The target is a type III secretion system (T3SS) SseB-like protein from Pseudonocardiaceae.

Target sequence: MTGTREPISAEDALRRFPELGALVALRDRQWRFHLLTEDDELVAVAATNTEERYTDAVFVFDQHHVLANRLVEDGVVWMKDGSDLVEVVNDLLSLPAPGEPGAPNLVIRPTSLWIP

Starting nanobody, numbered sequentially along the chain: QVQLVESGGALVQPGGSLRLSCAASGFTFYVVFTRWYRQAPGKEREWVAGINSGSGATSYEDSVEGRFTISRDDARNTVYLQMNSLKPEDTAVYYCAALELVGPLELKNYWGQGTQVTVSS

Predicted complex (target, then binder):
Amino acid sequence: MTGTREPISAEDALRRFPELGALVALRDRQWRFHLLTEDDELVAVAATNTEERYTDAVFVFDQHHVLANRLVEDGVVWMKDGSDLVEVVNDLLSLPAPGEPGAPNLVIRPTSLWIP
Amino acid sequence: QVQLVESGGALVQPGGSLRLSCAASGFTFYVVFTRWYRQAPGKEREWVAGINSGSGATSYEDSVEGRFTISRDDARNTVYLQMNSLKPEDTAVYYCAALELVGPLELKNYWGQGTQVTVSS
């Protein structure tokens, strides 16, 4: 039903999942790594970084499906999914901080018919 | 209540084609992707194809790439699997699954009931 999360060191995550090589940059920035499971099956490896006014997250579901987002107090203000982990991570890391020119500041609501 | 309902499975001759449908309803958060899996008798379930909900990027297991195409119709809340050049080895129950991000660092999978595809001469 609901999943669980378990912290994992960046070194252990990168050793167990070589396809996460692009996440070395996040390890070097001391991001926290997590295993996300549901019904005892691994669903994603995630890395997060919490700043005073926002939290960034990168989720890797498999070698072809990655998601990154930026969460502020009232919700998600930026999100990108794709199959290129390096591109998605770099786009996230290039975002201006809240209050700077170009910073995302509008809460995103998915417009897909998959979400009511 | 989240529901995924597959349809379109049938008996078909080798070389034939089928289109499977996965109709979805009831999600309240971000659906990250939808995937098709299959399970042949006595074997473990295996991933077949996936489509990301936002970008629409698609991916395929090696043995089906070039023969199967995953797509979606947002107006109908439906994901499709077009299966061409079917082989006996494609015989399986096909399941759709969707992954929803239901909270910070919380993920939930939902599964359909499955639809039987049989490729036999």

All structures and effects on binding described here are computed predictions, not measurements.

## Round 1: V31L, S55D, N109R

In simulations of the complex, the V31L, S55D, N109R variant is predicted to bind more favorably than the starting design. Binder Asn109 only grazes target Glu38, whereas the longer, positive Arg109 hydrogen-bonds to its backbone and forms a salt bridge with target Glu41. Binder Asp55, replacing a loosely engaged serine, rests on target Gly82 and hydrogen-bonds to Ser83. Binder position 31 makes no lasting contact either way.

The new polar bonds probably outweigh some packing lost as the pose shifts, though no single swap can take the credit. All three carry forward, and this variant becomes the reference, the best design so far.

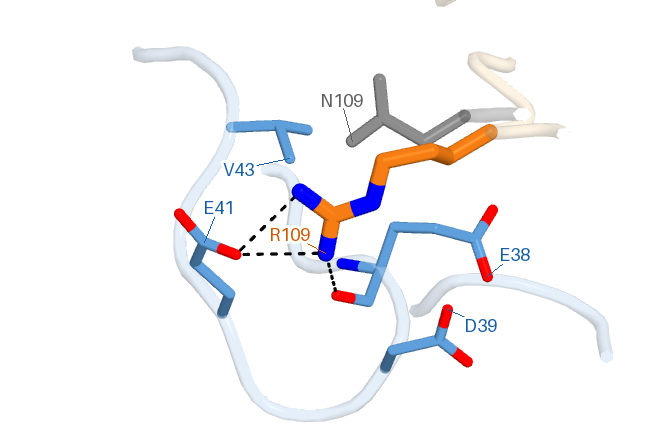
N109R near target Glu38, Asp39 and Glu41, with the old side chain gray, the new one orange and target residues blue. These views use one predicted model apiece and draw its polar contacts as dashes; the discussion ignores those that don't recur across predictions.

## Round 2: T28W, K108M, R109N

The binder is changed by T28W, K108M and R109N, and what follows is a large predicted impairment. Binder Trp28 and Met108 replace marginal contacts, the first reaching target Thr111 and Ser112, the second target Met1. Binder Asn109 still bonds to target Glu38 but has no charge to pair with Glu41. The lost salt bridge may matter more than the added contacts.

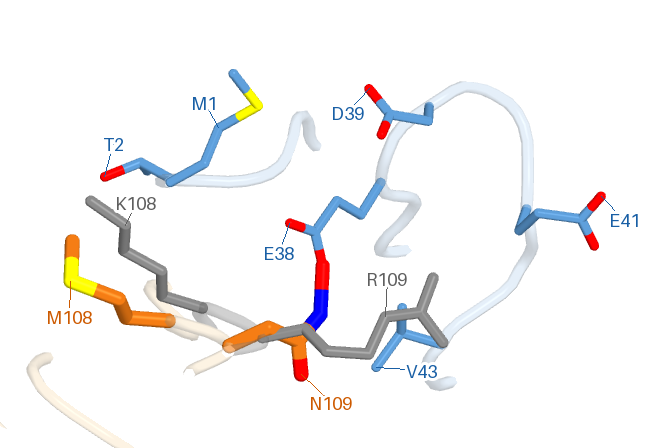
R109N and K108M, with target Met1, Glu38 and Glu41.

## Round 3: N52R

If the binder acquires N52R, the complex is expected to be less stable. Binder Asn52, in CDR2, hydrogen-bonds to target His65. Arginine still lies against that histidine but bonds to the backbone of target His64 instead. The pose shifts, and binder Asp55 loses its hold on target Gly82 and Ser83, suggesting that the longer side chain displaces a useful neighbor.

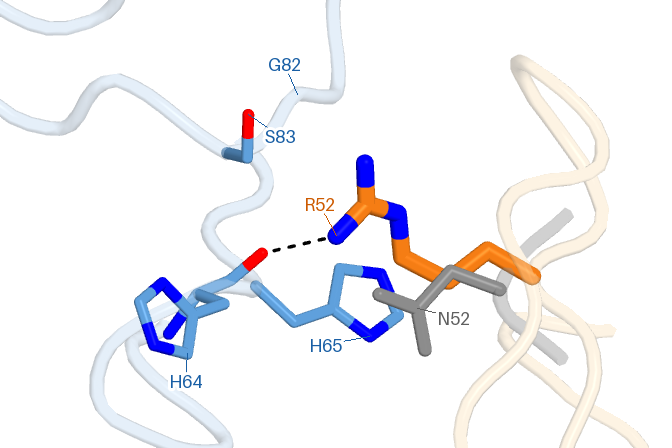
N52R among target His64, His65, Gly82 and Ser83.

## Round 4: F29Y, L105V, R109Q

For F29Y, L105V and R109Q, the predicted call is reduced binding. In CDR3, binder Leu105 fits against target Arg5, His34, Thr48 and Phe59, and the shorter valine no longer reaches His34. Binder Gln109 gives up the salt bridge to target Glu41, while binder Tyr29 keeps target Trp114 but loses the target's own Arg109. Any of these losses could contribute.

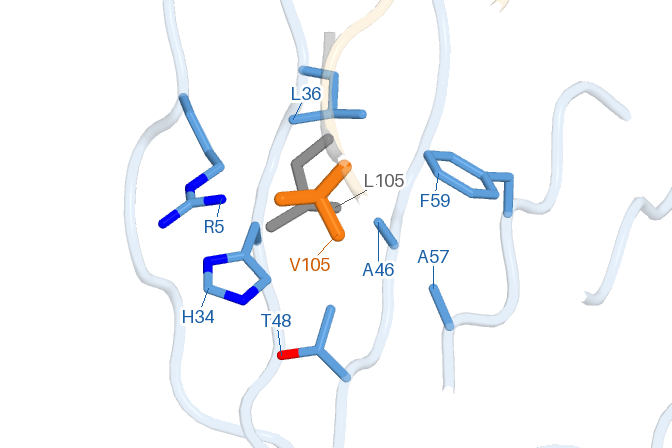
L105V, with target Arg5, His34, Thr48 and Phe59.

## Round 5: N52R, D55S, P104G

The computed change in binding for N52R, D55S and P104G is essentially none. Binder Ser55 lacks the bonds to target Ser83, and binder Gly104 loses proline's snug contact with target Leu71 and Trp114. In the shifted pose, however, binder Arg52 takes over from binder Arg35 in pairing with target Asp62, and binder Tyr30 bonds to target His65. The rearrangement seems to offset the losses, and the reference stays.

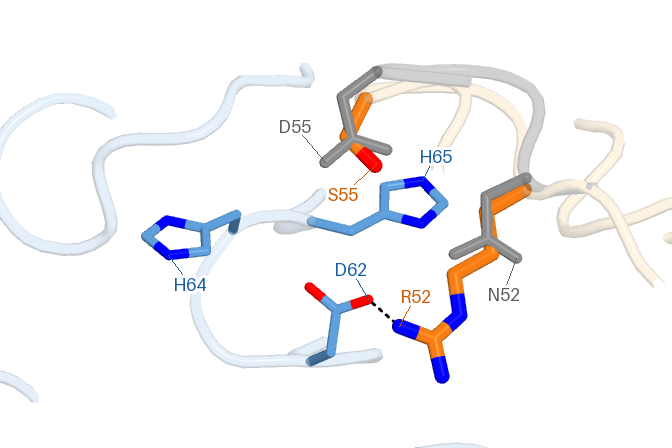
N52R and D55S near target Asp62, His64 and His65, with the old binder overlaid on the new pose.

## Round 6: L105I

Following L105I, predicted affinity stays about level with the reference. Isoleucine meets the same target residues as leucine (Arg5, His34, Thr48 and Phe59), and binder Leu107 gains contact with target Phe59. This patch appears to accept a differently branched hydrophobic side chain of equal size. The swap is not kept.

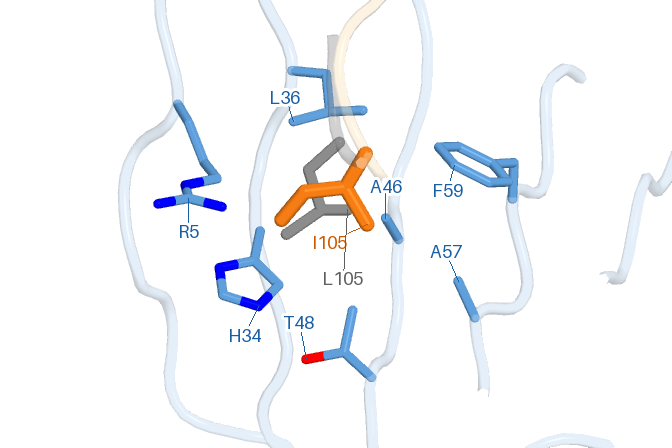
L105I beside target Arg5, His34, Thr48 and Phe59.

## Round 7: N52P, G103Q, L105N

The N52P, G103Q, L105N variant is predicted to bind far less favorably than the reference. Of leucine's partners, binder Asn105 keeps only target Arg5, plausibly because a small polar amide suits the surface around target Phe59 poorly. Binder Pro52 loses the hydrogen bond to target His65, and binder Gln103 finds no lasting partner. The pose also moves, separating binder Tyr30 from target Asp81.

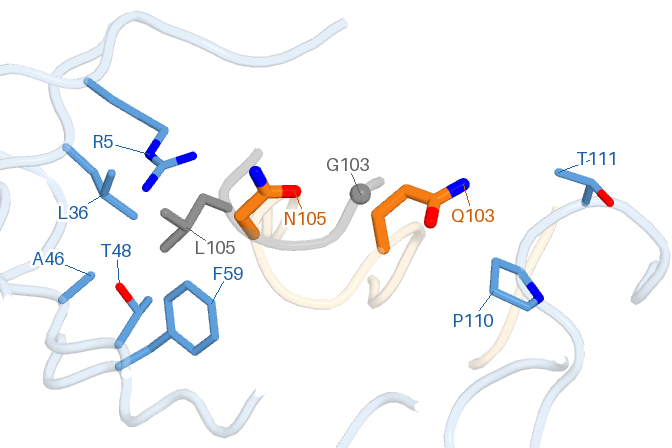
L105N and G103Q, with target Arg5, Thr48, Phe59 and Pro110.

## Round 8: Y30W, N52R, L105V

Changing the binder by Y30W, N52R and L105V impairs modelled binding. In CDR1, binder Trp30 spreads across a broad target surface including Val76, Met79 and Ile115, but lacks tyrosine's hydrogen bond to target Asp81. With Arg52 present, binder Asp55 again lets go of target Ser83, and binder Val105 loses target Phe59. The larger ring's extra packing apparently cannot cover these costs.

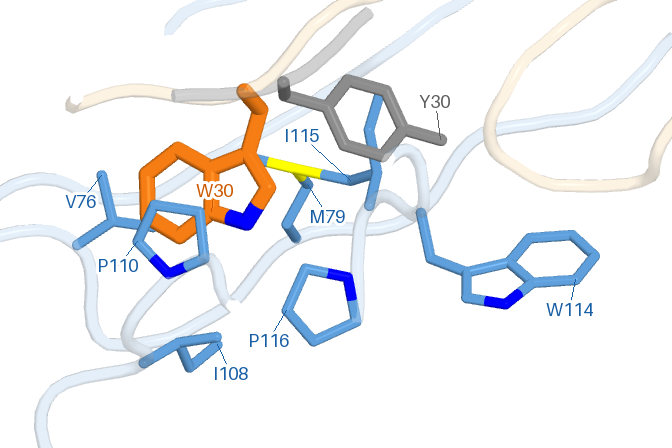
Y30W, with target Val76, Met79, Ile108, Pro110 and Ile115.

## Round 9: N52H, L101R, R109I

With N52H, L101R and R109I, the complex is expected to be much less stable. The variant cannot be placed reliably on the target, so its contacts are unknown. In the reference, binder Asn52 bonds to target His65, binder Leu101 lies against target Phe59, and binder Arg109 pairs with target Glu41. Adding charge at a hydrophobic contact while removing it beside an acidic one is a plausible cause.

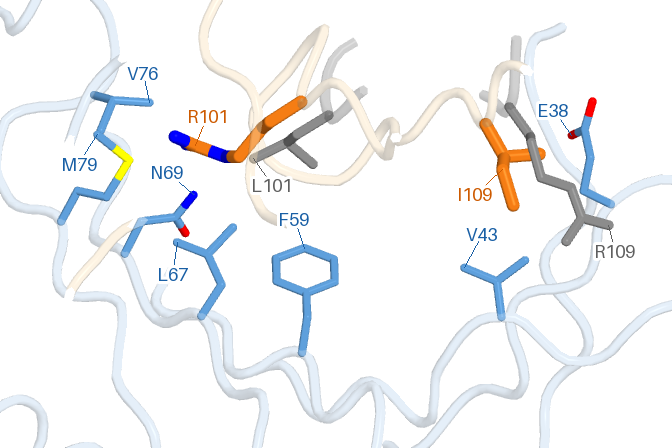
L101R and R109I, with target Glu38, Val43, Phe59 and Leu67.

## Round 10: N52Q, S53R, V102I

Next come N52Q, S53R and V102I, and the prediction is weaker binding. Binder Gln52 preserves both the hydrogen bond and the packing with target His65. Binder positions 53 and 102 only brush target Asp81 and Trp114, respectively, before and after. The contacts do not explain this result.

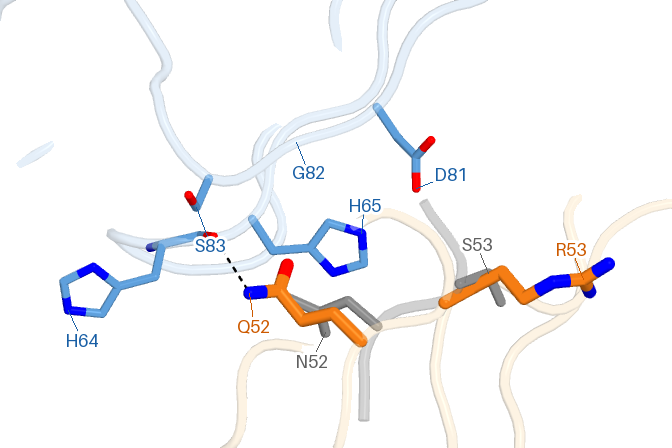
N52Q and S53R near target His65, Asp81 and Gly82.

## Round 11: R35Y

For R35Y, the computed change in binding is a decrease. Binder Arg35 forms a salt bridge with target Asp62, whereas the neutral tyrosine makes no lasting contact. Binder Tyr30 also loses its packing against target Asp81. Because this swap comes alone, it gives more direct evidence that a positive partner for target Asp62 is useful.

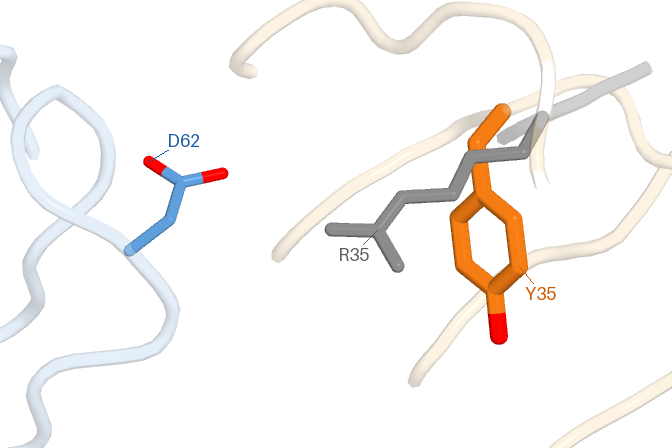
R35Y beside target Asp62.

## Round 12: Y30F, K108Q, R109G

Predicted affinity falls sharply after Y30F, K108Q and R109G. No trustworthy arrangement of the complex emerges, so we can reason only from the reference. Phenylalanine lacks the hydroxyl with which binder Tyr30 can bond to target Asp81, and glycine cannot replace the salt bridge from binder Arg109 to target Glu41. Binder Lys108 hardly meets the target and seems a less likely cause.

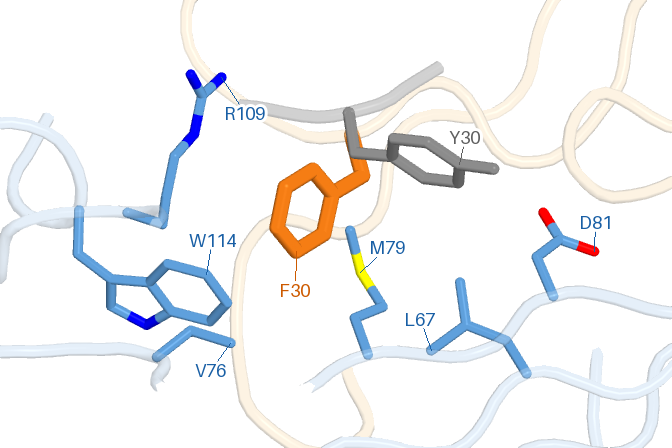
Y30F near target Leu67, Met79 and Asp81, with the variant overlaid on the earlier design's pose.

## Round 13: F29W, G54M, D55P

Simulated with the target, the F29W, G54M, D55P variant is expected to bind much less favorably than the reference. Binder Pro55 loses aspartate's contacts with target Gly82 and Ser83, although binder Met54 keeps the backbone hydrogen bond to target Asp81. Binder Trp29 retains target Trp114 but not target Arg109. Replacing a flexible glycine and adding a rigid proline next to it may also strain CDR2.

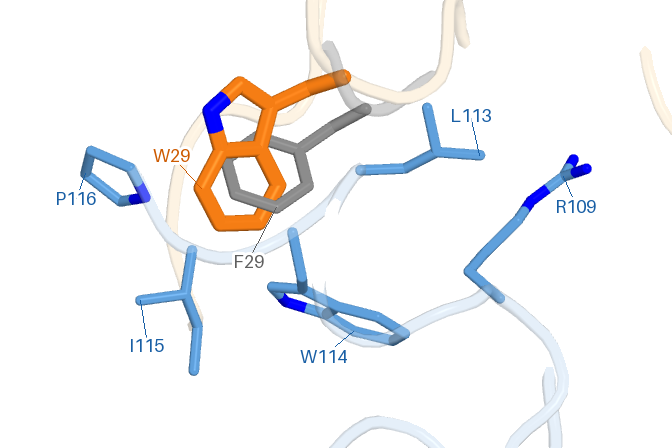
F29W, with target Arg109, Leu113 and Trp114.

## Round 14: Y30D

The binder takes Y30D alone, and modelled binding is impaired. Binder Tyr30 lies against target Met79 and Asp81 and hydrogen-bonds to the latter, while aspartate merely skims target Arg109 and Pro110. The swap removes the ring and puts a negative charge near an acidic residue, both probably unfavorable. As the pose shifts, binder Asn52 also parts from target His65.

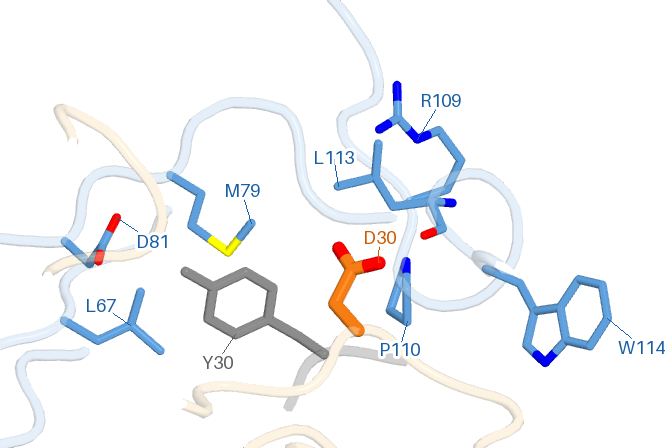
Y30D, with target Met79, Asp81, Arg109 and Pro110.

## Round 15: F29D, Y30W, G54R

Should the binder acquire F29D, Y30W and G54R, the complex is predicted to be far less stable. Binder Asp29 loses phenylalanine's packing against target Arg109 and Trp114. Binder Trp30 still reaches target Met79, but neither it nor binder Arg54 keeps its predecessor's hydrogen bond to target Asp81. Binder Asn52 loses target His65 too, so the cost may be spread across CDR1 and CDR2.

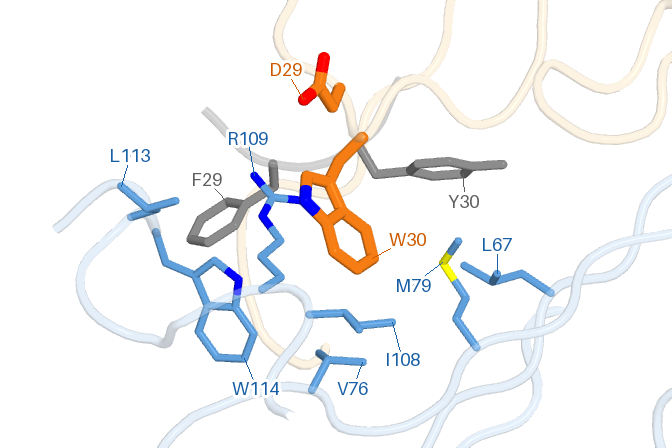
Y30W and F29D, with target Met79, Ile108, Arg109 and Trp114.

## Round 16: G54R

Taking G54R by itself, the predicted call is greatly reduced binding. Binder Gly54 makes a backbone hydrogen bond to target Asp81. Arginine might look like a natural partner for that acid, yet it loses the bond and only grazes target Ile108. The pose changes, pulling binder Tyr30 off target Met79. Since methionine keeps the bond in round 13, simply having a side chain does not explain its loss; arginine's length or charge may fit poorly.

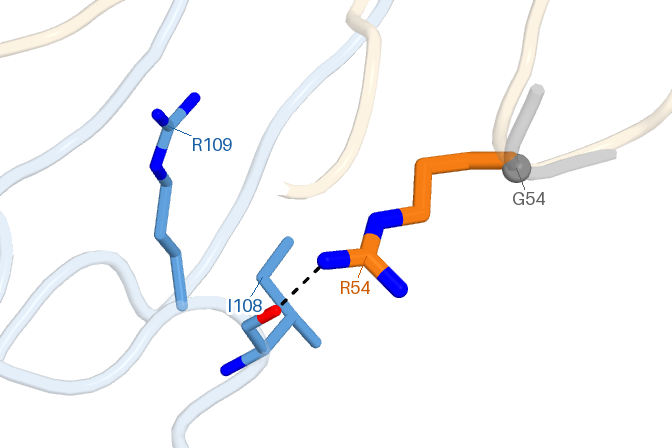
G54R near target Ile108 and Arg109, with the old binder overlaid on the new pose.

## Round 17: Y30N, P104S, R109G

The computed effect of Y30N, P104S and R109G is a large decrease in binding. Binder Asn30 and Gly109 make no lasting contacts, forfeiting the links to target Met79, Asp81, Glu38 and Glu41. Binder Ser104 only brushes target Leu71, where proline sits closely. The smaller side chains probably weaken several parts of the interface at once.

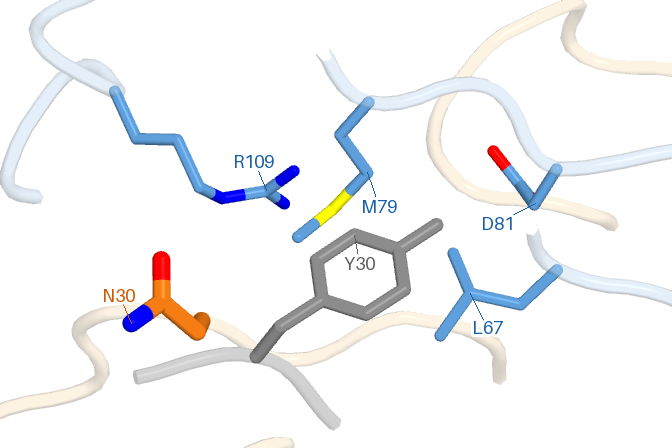
Y30N, with target Leu67, Met79 and Asp81.

## Round 18: F33Y

Following F33Y, predicted affinity increases over the reference. Both rings at this CDR1 position rest against target His65, and the added hydroxyl shows no hydrogen bond to the target. The gains lie elsewhere: binder Leu101 reaches target Leu67, while target Asp39 gains a salt bridge from binder Arg109 and a hydrogen bond from binder Trp111. Binder Asp55 loses contact with target Gly82. The benefit therefore seems indirect, perhaps a subtle settling of the interface. F33Y carries forward into the new reference.

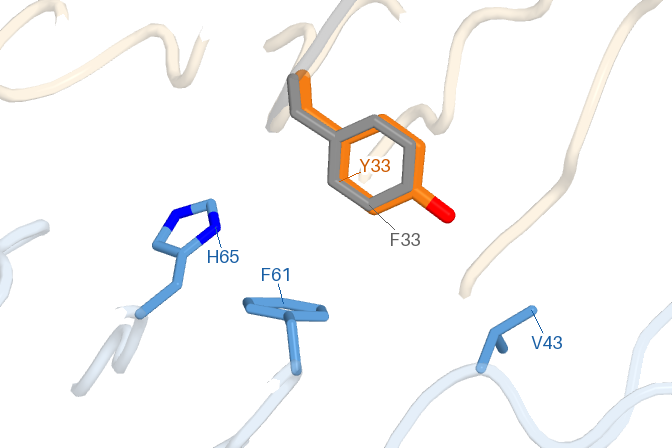
F33Y, with target Val43, Phe61 and His65.

## Round 19: N52R

In simulations, the N52R variant is predicted to bind less favorably than the new reference. Binder Arg52 trades asparagine's hydrogen bond to target His65 for bonds to the backbone of target His64 and Gly82. Meanwhile binder Asp55 loses its bond to the side chain of target Ser83, and binder Tyr30 and Leu101 lose some packing. As in round 3, arginine appears to gain its contacts at the expense of others.

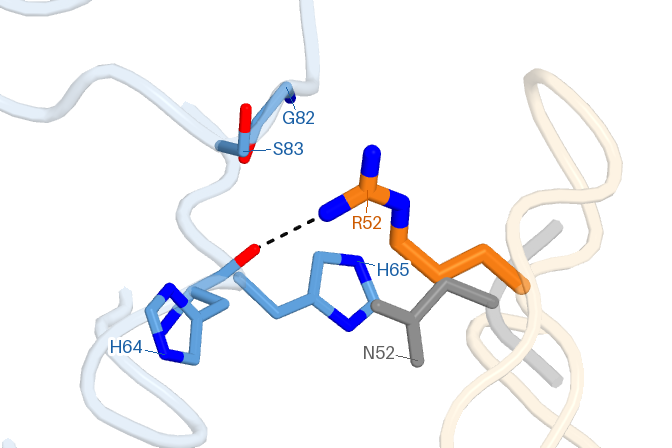
N52R beside target His64, His65, Gly82 and Ser83.

## The best design

The best design comes from round 18. It carries V31L, F33Y, S55D and N109R, and is predicted to bind far better than the start, with a confidently modelled interface.

Final sequence: QVQLVESGGALVQPGGSLRLSCAASGFTFYLVYTRWYRQAPGKEREWVAGINSGDGATSYEDSVEGRFTISRDDARNTVYLQMNSLKPEDTAVYYCAALELVGPLELKRYWGQGTQVTVSS

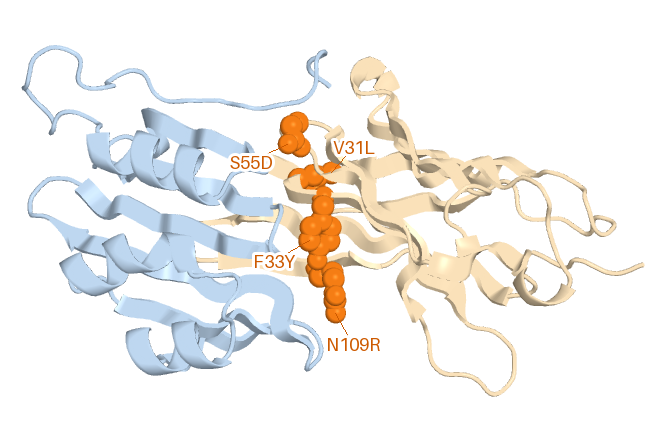
The whole final complex, with the target pale blue, the binder pale orange and the side chains that differ from the start as orange spheres.

## What the predictions favor

The predictions favor a hydrophobic CDR3 face, with binder Leu99, Leu101, Leu105 and Leu107 covering the target strands around Phe59 and Phe61, and binder Pro104 against target Leu71. Binder position 105 accepts leucine or isoleucine. In CDR1 they favor aromatic rings, especially Tyr30, which combines packing on target Met79 with a bond to target Asp81, and Tyr33 against target His65.

Around this core, they favor positive side chains facing the target's acids: binder Arg35 at target Asp62, and binder Arg109 at target Glu38, Asp39 and Glu41. CDR2 does best with compact residues, Asn52, Gly54 and Asp55, which bond to target His65, Asp81 and Ser83, respectively.

The clearest swaps to avoid are those that lower predicted binding on their own: G54R above all, then Y30D, R35Y and N52R, the last tolerated only alongside D55S and P104G. Shortening binder Leu105, replacing binder Phe29 or removing the charge of binder Arg109 also looks unfavorable, although that evidence comes only from combined swaps.